Changing a minibinder against an LppP/LprE family lipoprotein

The target was an LppP/LprE family lipoprotein from Actinomycetes.

Target sequence: MDFEWAPEQAELENYDNCAALSWILITARGGTVSTPWQIILFHQGEFIGTATYTSFGFYPNVSRIDDASIEVDYRYPLEGEGNAGASGSAISTFTYDEATGEVIHAGEFPPTQ

Starting binder sequence: MVKIKIKNIGSEEWTDVEAETEKEFLRGIAAFIVEIQQKGEPLIVEIDGEEYELSPEEFLEFQREEIKELNQ

This is the structural model for those sequences.
Amino acid sequence: MDFEWAPEQAELENYDNCAALSWILITARGGTVSTPWQIILFHQGEFIGTATYTSFGFYPNVSRIDDASIEVDYRYPLEGEGNAGASGSAISTFTYDEATGEVIHAGEFPPTQ
Amino acid sequence: MVKIKIKNIGSEEWTDVEAETEKEFLRGIAAFIVEIQQKGEPLIVEIDGEEYELSPEEFLEFQREEIKELNQ
Repeated sequence: MDFEWAPEQAELENYDNCAALSWILITARGGTVSTPWQIILFHQGEFIGTATYTSFGFYPNVSRIDDASIEVDYRYPLEGEGNAGASGSAISTFTYDEATGEVIHAGEFPPTQ
Repeated sequence: MVKIKIKNIGSEEWTDVEAETEKEFLRGIAAFIVEIQQKGEPLIVEIDGEEYELSPEEFLEFQREEIKELNQ
């Protein structure tokens, strides 16, 4: 663990205790573009996991698909970009499955660094 | 209202969590939620002067119970 998580910088506006799936974003202190971000997932107000086991170094762009589903655009540097840009895009979806009580992932994650 | 203290096992540094709403509570514990997902280590929670060592699973059950009380 190389960073300290910063709850004061967490973004809670998409938390919704009535939704099948909602989320909170949290980042580490330091405030850089490459500072790690994590997506904390909730089902009707109860924590059900983070979107990924590991965190990723760029702001994840989360969009709601419906009450139970979100789309995440994970950004990452393409070969040769260095730290100046993040033109890579890996699209994931996360869906709360009522039948199992689990979150189903589809799509891609950023390549391993 | 929730008024507790939390620390990582082995740490000497307590974090105070005082919350009247579930959003305030979730902001107060968000770092610990992520850390227990990553490390899987117990937390120490102080409630009304009593210390409890909670496994990750026990902490998650604790937070669910506190959310229910805040929604009363």

All structures and binding outcomes here were predicted by computation, and none was measured in an experiment.

The first mutant, K23D/R27Y/Q37N, was compared with the starting binder as the reference. Binder K23 had touched target L12 and Y15, R27 had hydrogen-bonded to the target backbone at P7, E8 and A10, and Q37 had rested on target F47. The predicted interaction lost a great deal of strength. No reliable bound arrangement emerged, so contacts could not explain the loss.

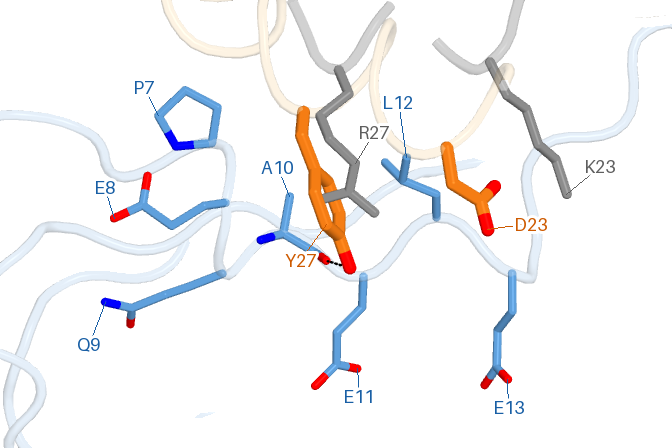
R27Y and K23D near target P7 through E13, with old side chains gray, new ones orange and target residues blue. These views use one predicted model apiece and draw its polar contacts as dashes; the discussion ignores those that don't recur across predictions.

L60I/R64Y changed the binder's second helix, where L60 had touched target F47 and R64 target E46. The modelled interface was far better, and this mutant became the reference. I60 stayed on target F47, while Y64 covered target G45 and E46. Binder Q63 gained hydrogen bonds to the target backbone at G45 and F47, and I67 reached target G45. Together, the changes probably seated the helix better along this stretch.

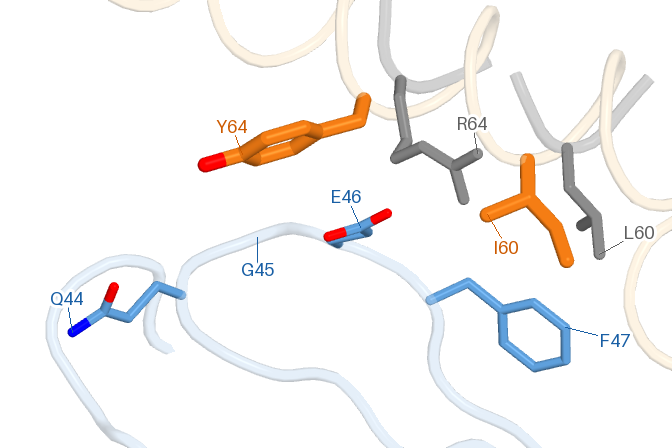
R64Y and L60I beside target Q44, G45, E46 and F47.

K23Y/V34Q replaced the lysine on target L12 and Y15 and a valine on target W5 and I40. The pair was predicted to be strongly destabilizing for binding. Y23 kept only target L12, Q34 lay against target W5 and I26, and the binder shifted, losing the hydrogen bond from its E22 to target Y15. A polar amide may have suited the hydrophobic patch poorly, though the bulky tyrosine could also have contributed.

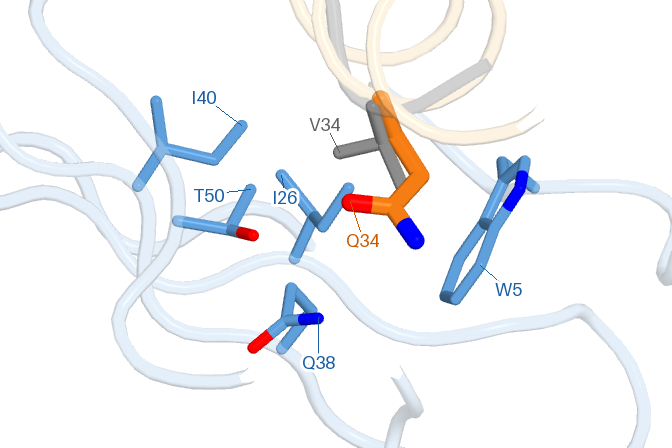
V34Q among target W5, I26, Q38 and I40.

A31V enlarged a first-helix alanine that had only grazed target W5, P7 and I26. This mutant was predicted to bind better and became the reference. V31 packed against target W5 and P7, binder V34 gained target I26 and Q38, and binder E35 formed a hydrogen bond to target W5. The added methyl groups probably filled a hydrophobic gap, outweighing lost contacts with target T50 and Y53.

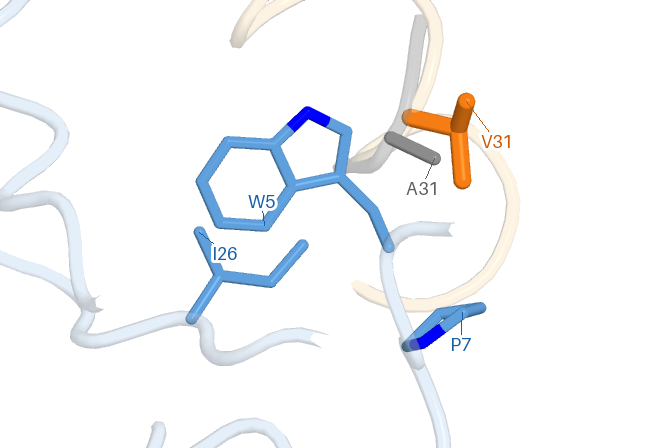
A31V beside target W5, P7 and I26.

E22L/Q37N/I67R altered both helices. Binder E22 had hydrogen-bonded to target Y15 and N17, Q37 had touched target F47, and I67 had brushed target Y15 and G45. The computed interaction was far weaker than the reference's. N37 bonded to target T50, and R67 to target Y15 and the G45 backbone, but L22 merely leaned on target Y15. The new bonds may not have repaid the loss of the glutamate's.

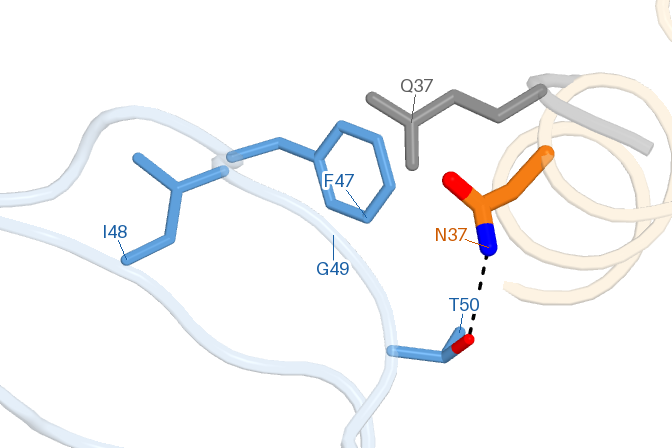
Q37N near target F47, G49 and T50.

E22A/R27M removed the glutamate bonded to target Y15 and N17 and the arginine bonded to the target's P7 loop. The predicted interface was far worse than that of the reference. A22 made no lasting contact, and M27 touched target P7 and L12 without hydrogen bonds. Packing alone apparently could not replace these polar links, although the two effects were not separated.

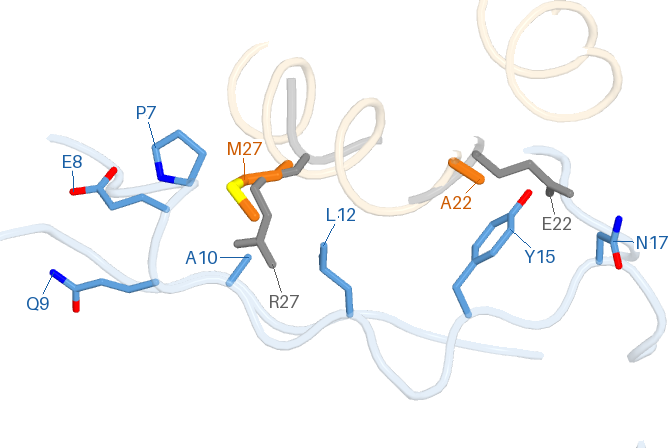
R27M and E22A with target P7, E8, A10, L12, Y15 and N17.

Before L26I/E35N/Y64I, binder L26 had nestled against target Y15, I24 and F42, E35 had bonded to target W5, and Y64 had covered target G45 and E46. The changes were computed to destabilize binding greatly. I26 no longer reached target I24 and N35 hardly met target W5, while I64 kept the tyrosine's partners. Altered branching at 26 and shorter reach at 35 may both have loosened the fit.

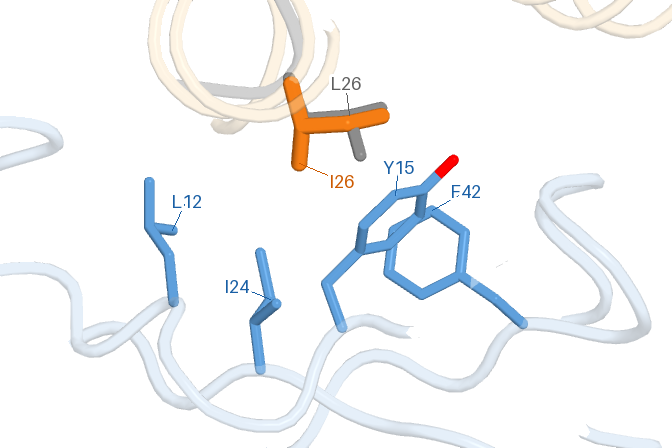
L26I among target L12, Y15, I24 and F42.

R27E/E35Q/Q37G changed residues that had met the target's P7 loop, W5 and F47, respectively. The mutant was expected to bind worse than the reference. E27 retained only target L12, Q35 had no stable partner, and G37 made little contact. A glutamate side chain cannot donate hydrogen bonds to backbone carbonyls, and glycine tends to weaken helices, so either could have contributed.

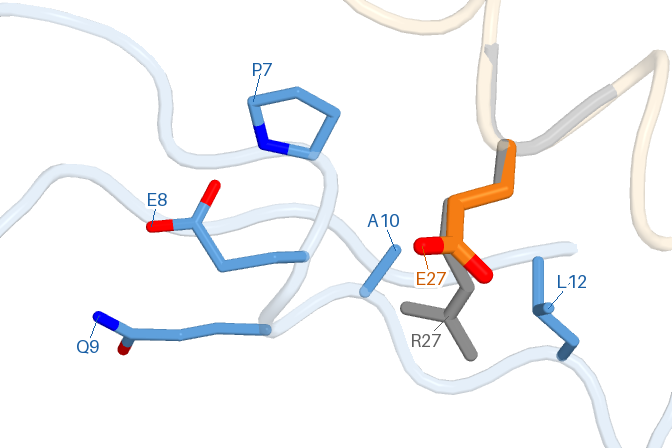
R27E near target P7, E8, A10 and L12.

R27D/I33Y/I67V replaced the same loop-binding arginine, an isoleucine on target I40, F42 and F47, and another that had skimmed target Y15 and G45. The modelled interaction lost much of its strength, and the binder could not be placed with confidence. Lost loop bonds or crowding by Y33 were plausible causes, but no contacts were available to support either.

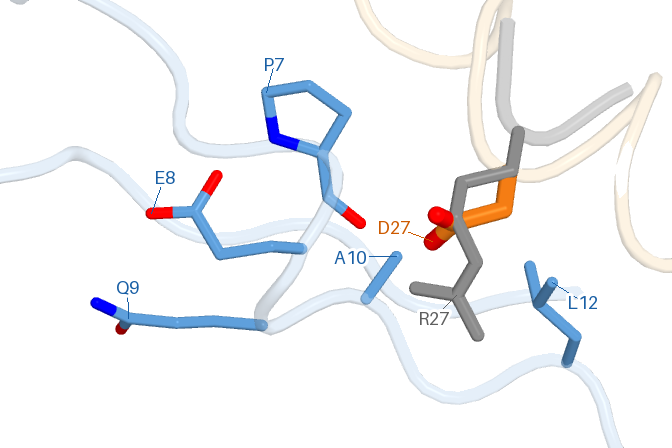
R27D near target P7, E8, A10 and L12.

R27K changed only the arginine bonded to the target backbone at P7, E8 and A10, preserving its positive charge. The interface was predicted to be worse than the reference's. K27 lay against target P7, E8 and L12 but made none of those bonds. This isolated change suggested that the loop needed arginine's broad guanidinium group, with its several hydrogen-bond donors, and that charge alone was insufficient.

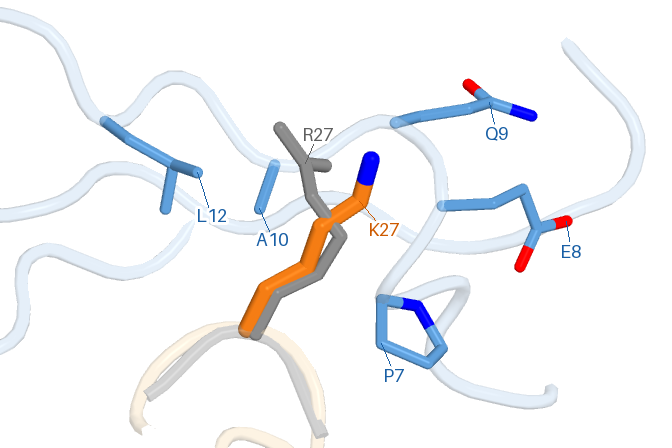
R27K beside target P7, E8, A10 and L12.

E22Q/I36T/Y64L altered the glutamate on target Y15 and N17, an isoleucine on target F47, and the tyrosine on target G45 and E46. The predicted effect on binding was strongly destabilizing. Q22 kept the hydrogen bond to target N17 but lost the one to Y15, T36 lost steady contact, and L64 held only target E46. Several small losses probably added up.

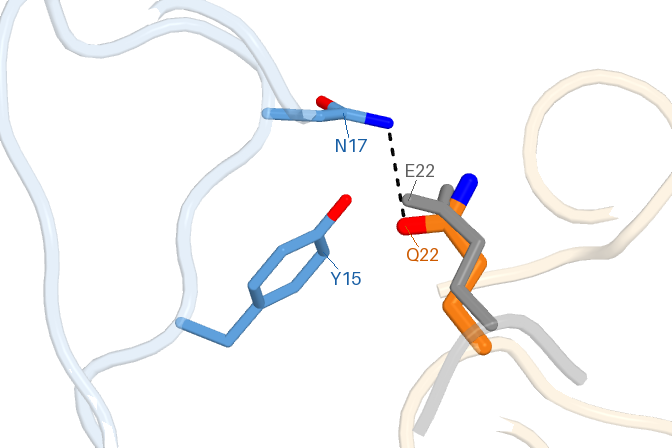
E22Q beside target Y15 and N17.

V34L lengthened the valine lying against target W5, I26, Q38 and I40. The mutant was predicted to bind about as well as the reference and was not kept. L34 had the same partners. Contacts appeared with target Y53 and E46, while binder V31 and E35 let go of target W5, so gains and losses may have cancelled.

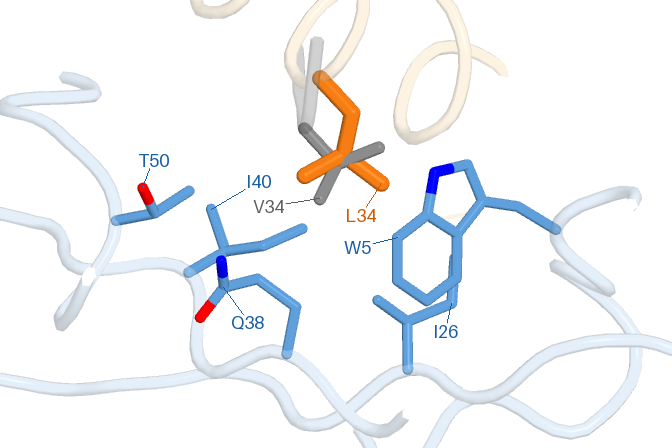
V34L among target W5, I26, Q38 and I40.

E22M/K23N/V34R changed that valine along with the residues touching target L12, Y15 and N17. The computed interaction weakened sharply against the reference. No dependable complex was obtained, leaving the cause uncertain. Methionine lacks glutamate's hydrogen-bonding carboxylate, and arginine may have forced a long, charged side chain into a largely hydrophobic patch.

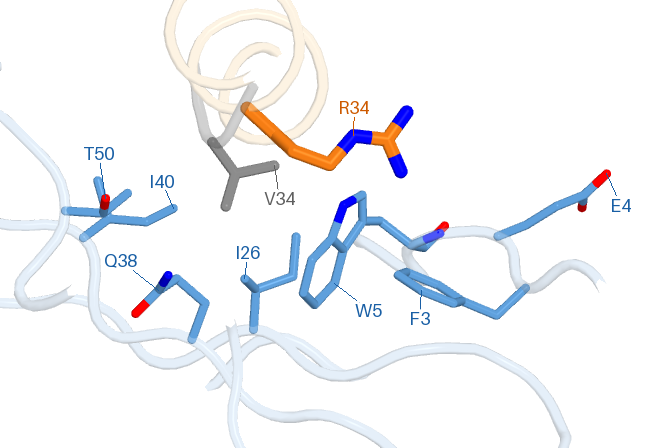
V34R, laid onto the reference's pose, near target W5, I26, Q38 and I40.

R27A/V31G trimmed the arginine on the target's P7 loop and the valine on target W5 and P7. The modelled interface fell far below that of the reference. A27 touched only target L12, and G31 scarcely reached target W5. The likely cost was losing both hydrogen bonds and hydrophobic packing along the same stretch.

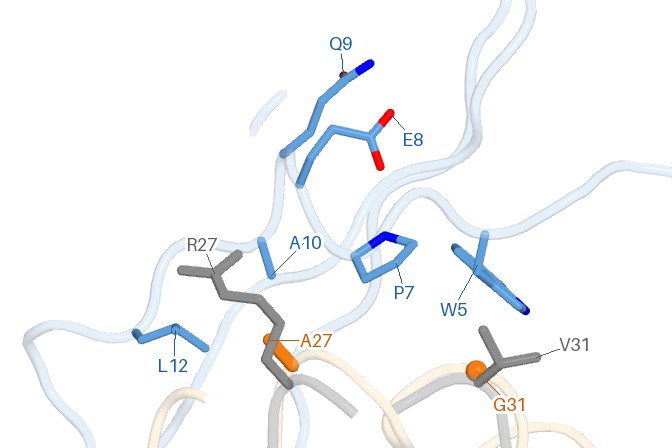
R27A and V31G with target W5, P7, E8, A10 and L12.

I4V/I33L/V34L involved a strand residue with no regular target contact, the isoleucine on target I40, F42 and F47, and the valine on target W5, I26, Q38 and I40. The combination was predicted to stabilize binding and became the reference. V4 stayed out of contact, L33 touched target F42 and F47, and L34 kept the valine's partners. Binder I60 gained target E46, but hydrogen bonds to target A10 and W5 disappeared. These contacts did not readily explain the gain. Since V34L alone had been neutral, at least one accompanying change presumably mattered.

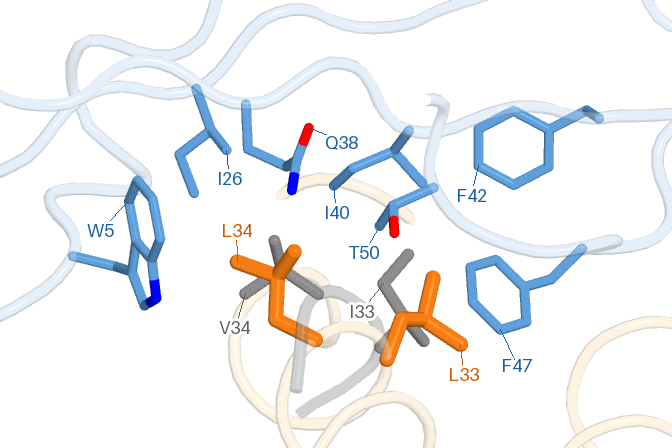
V34L and I33L among target W5, I26, Q38, I40, F42 and F47.

Q37L replaced a glutamine that by then only brushed target F47, G49, T50 and Y53. The mutant was expected to bind about equally well, and the reference stayed. L37 settled against target F47, G49 and T50, but binder L34 lost target Q38 and binder I36 lost target F47. Packing seemed to have been redistributed without a net gain.

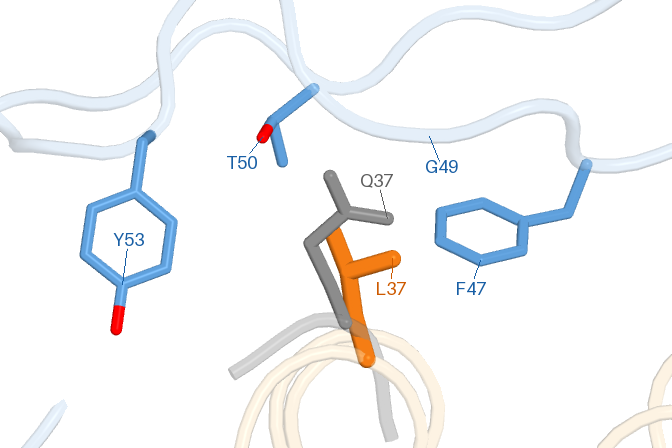
Q37L near target F47, G49, T50 and Y53.

L26K/Q63F replaced the leucine against target Y15, I24 and F42 and the glutamine bonded to the target backbone at G45 and F47. The predicted interaction was far weaker than the reference's, with no trustworthy arrangement to inspect. Burying a charge among hydrophobic residues could have been costly, as could exchanging an amide for a ring unable to make its hydrogen bonds.

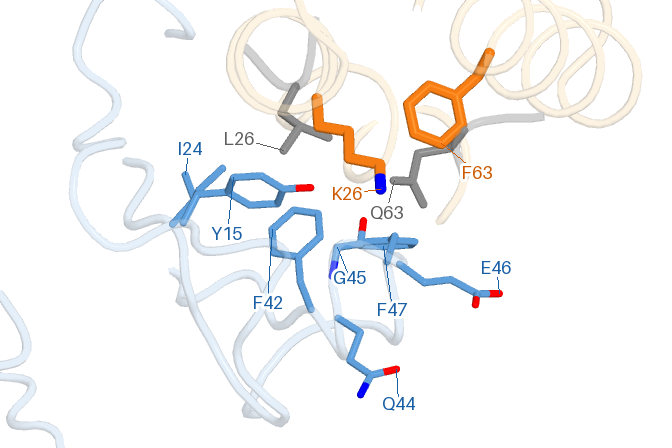
L26K and Q63F with target Y15, I24, F42, G45 and F47.

I67V shortened a second-helix isoleucine in marginal contact with target Y15 and G45. The computed interface was about equal to that of the reference, which was retained. V67 rested on target G45, suggesting that the missing methyl group had contributed little.

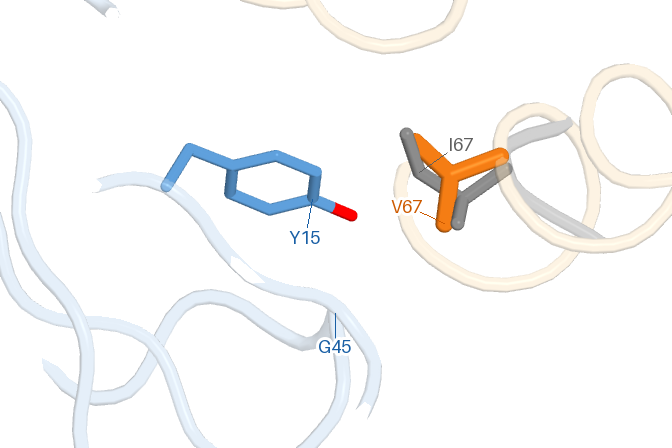
I67V beside target Y15 and G45.

The best design overall carried I4V/A31V/I33L/V34L/L60I/R64Y. Its interface was modelled with confidence, and it was predicted to bind far better than the starting binder.

Final binder sequence: MVKVKIKNIGSEEWTDVEAETEKEFLRGIAVFLLEIQQKGEPLIVEIDGEEYELSPEEFIEFQYEEIKELNQ

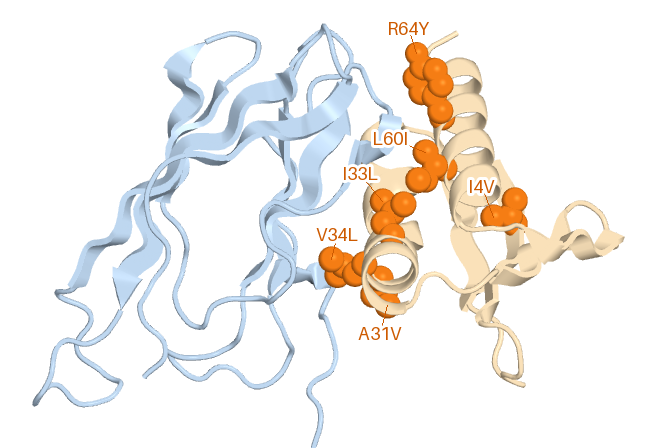
The whole final complex, with the target pale blue, the binder pale orange and side chains that differ from the start as orange spheres.

Against this target, the predictions favored a first helix combining polar anchors with a hydrophobic face. The anchors were binder E22, bonded to target Y15 and N17, and R27, bonded to the backbone of the target's P7 loop, where even lysine fell short. The hydrophobic face used leucine at 26 against target Y15, I24 and F42, valine at 31 against target P7, leucine at 33 and isoleucine at 36 against target F47, and valine or leucine at 34 against target W5, I26 and I40. On the second helix, they favored I60 together with Y64, with Q63 bonding to the target backbone at G45 and F47.

Binder position 37 tolerated leucine and position 67 valine, without predicted benefit. The predictions argued against replacing either anchor, shrinking position 31, or placing polar or charged side chains at 26 or 34, although much of that evidence came from mutants with several changes at once.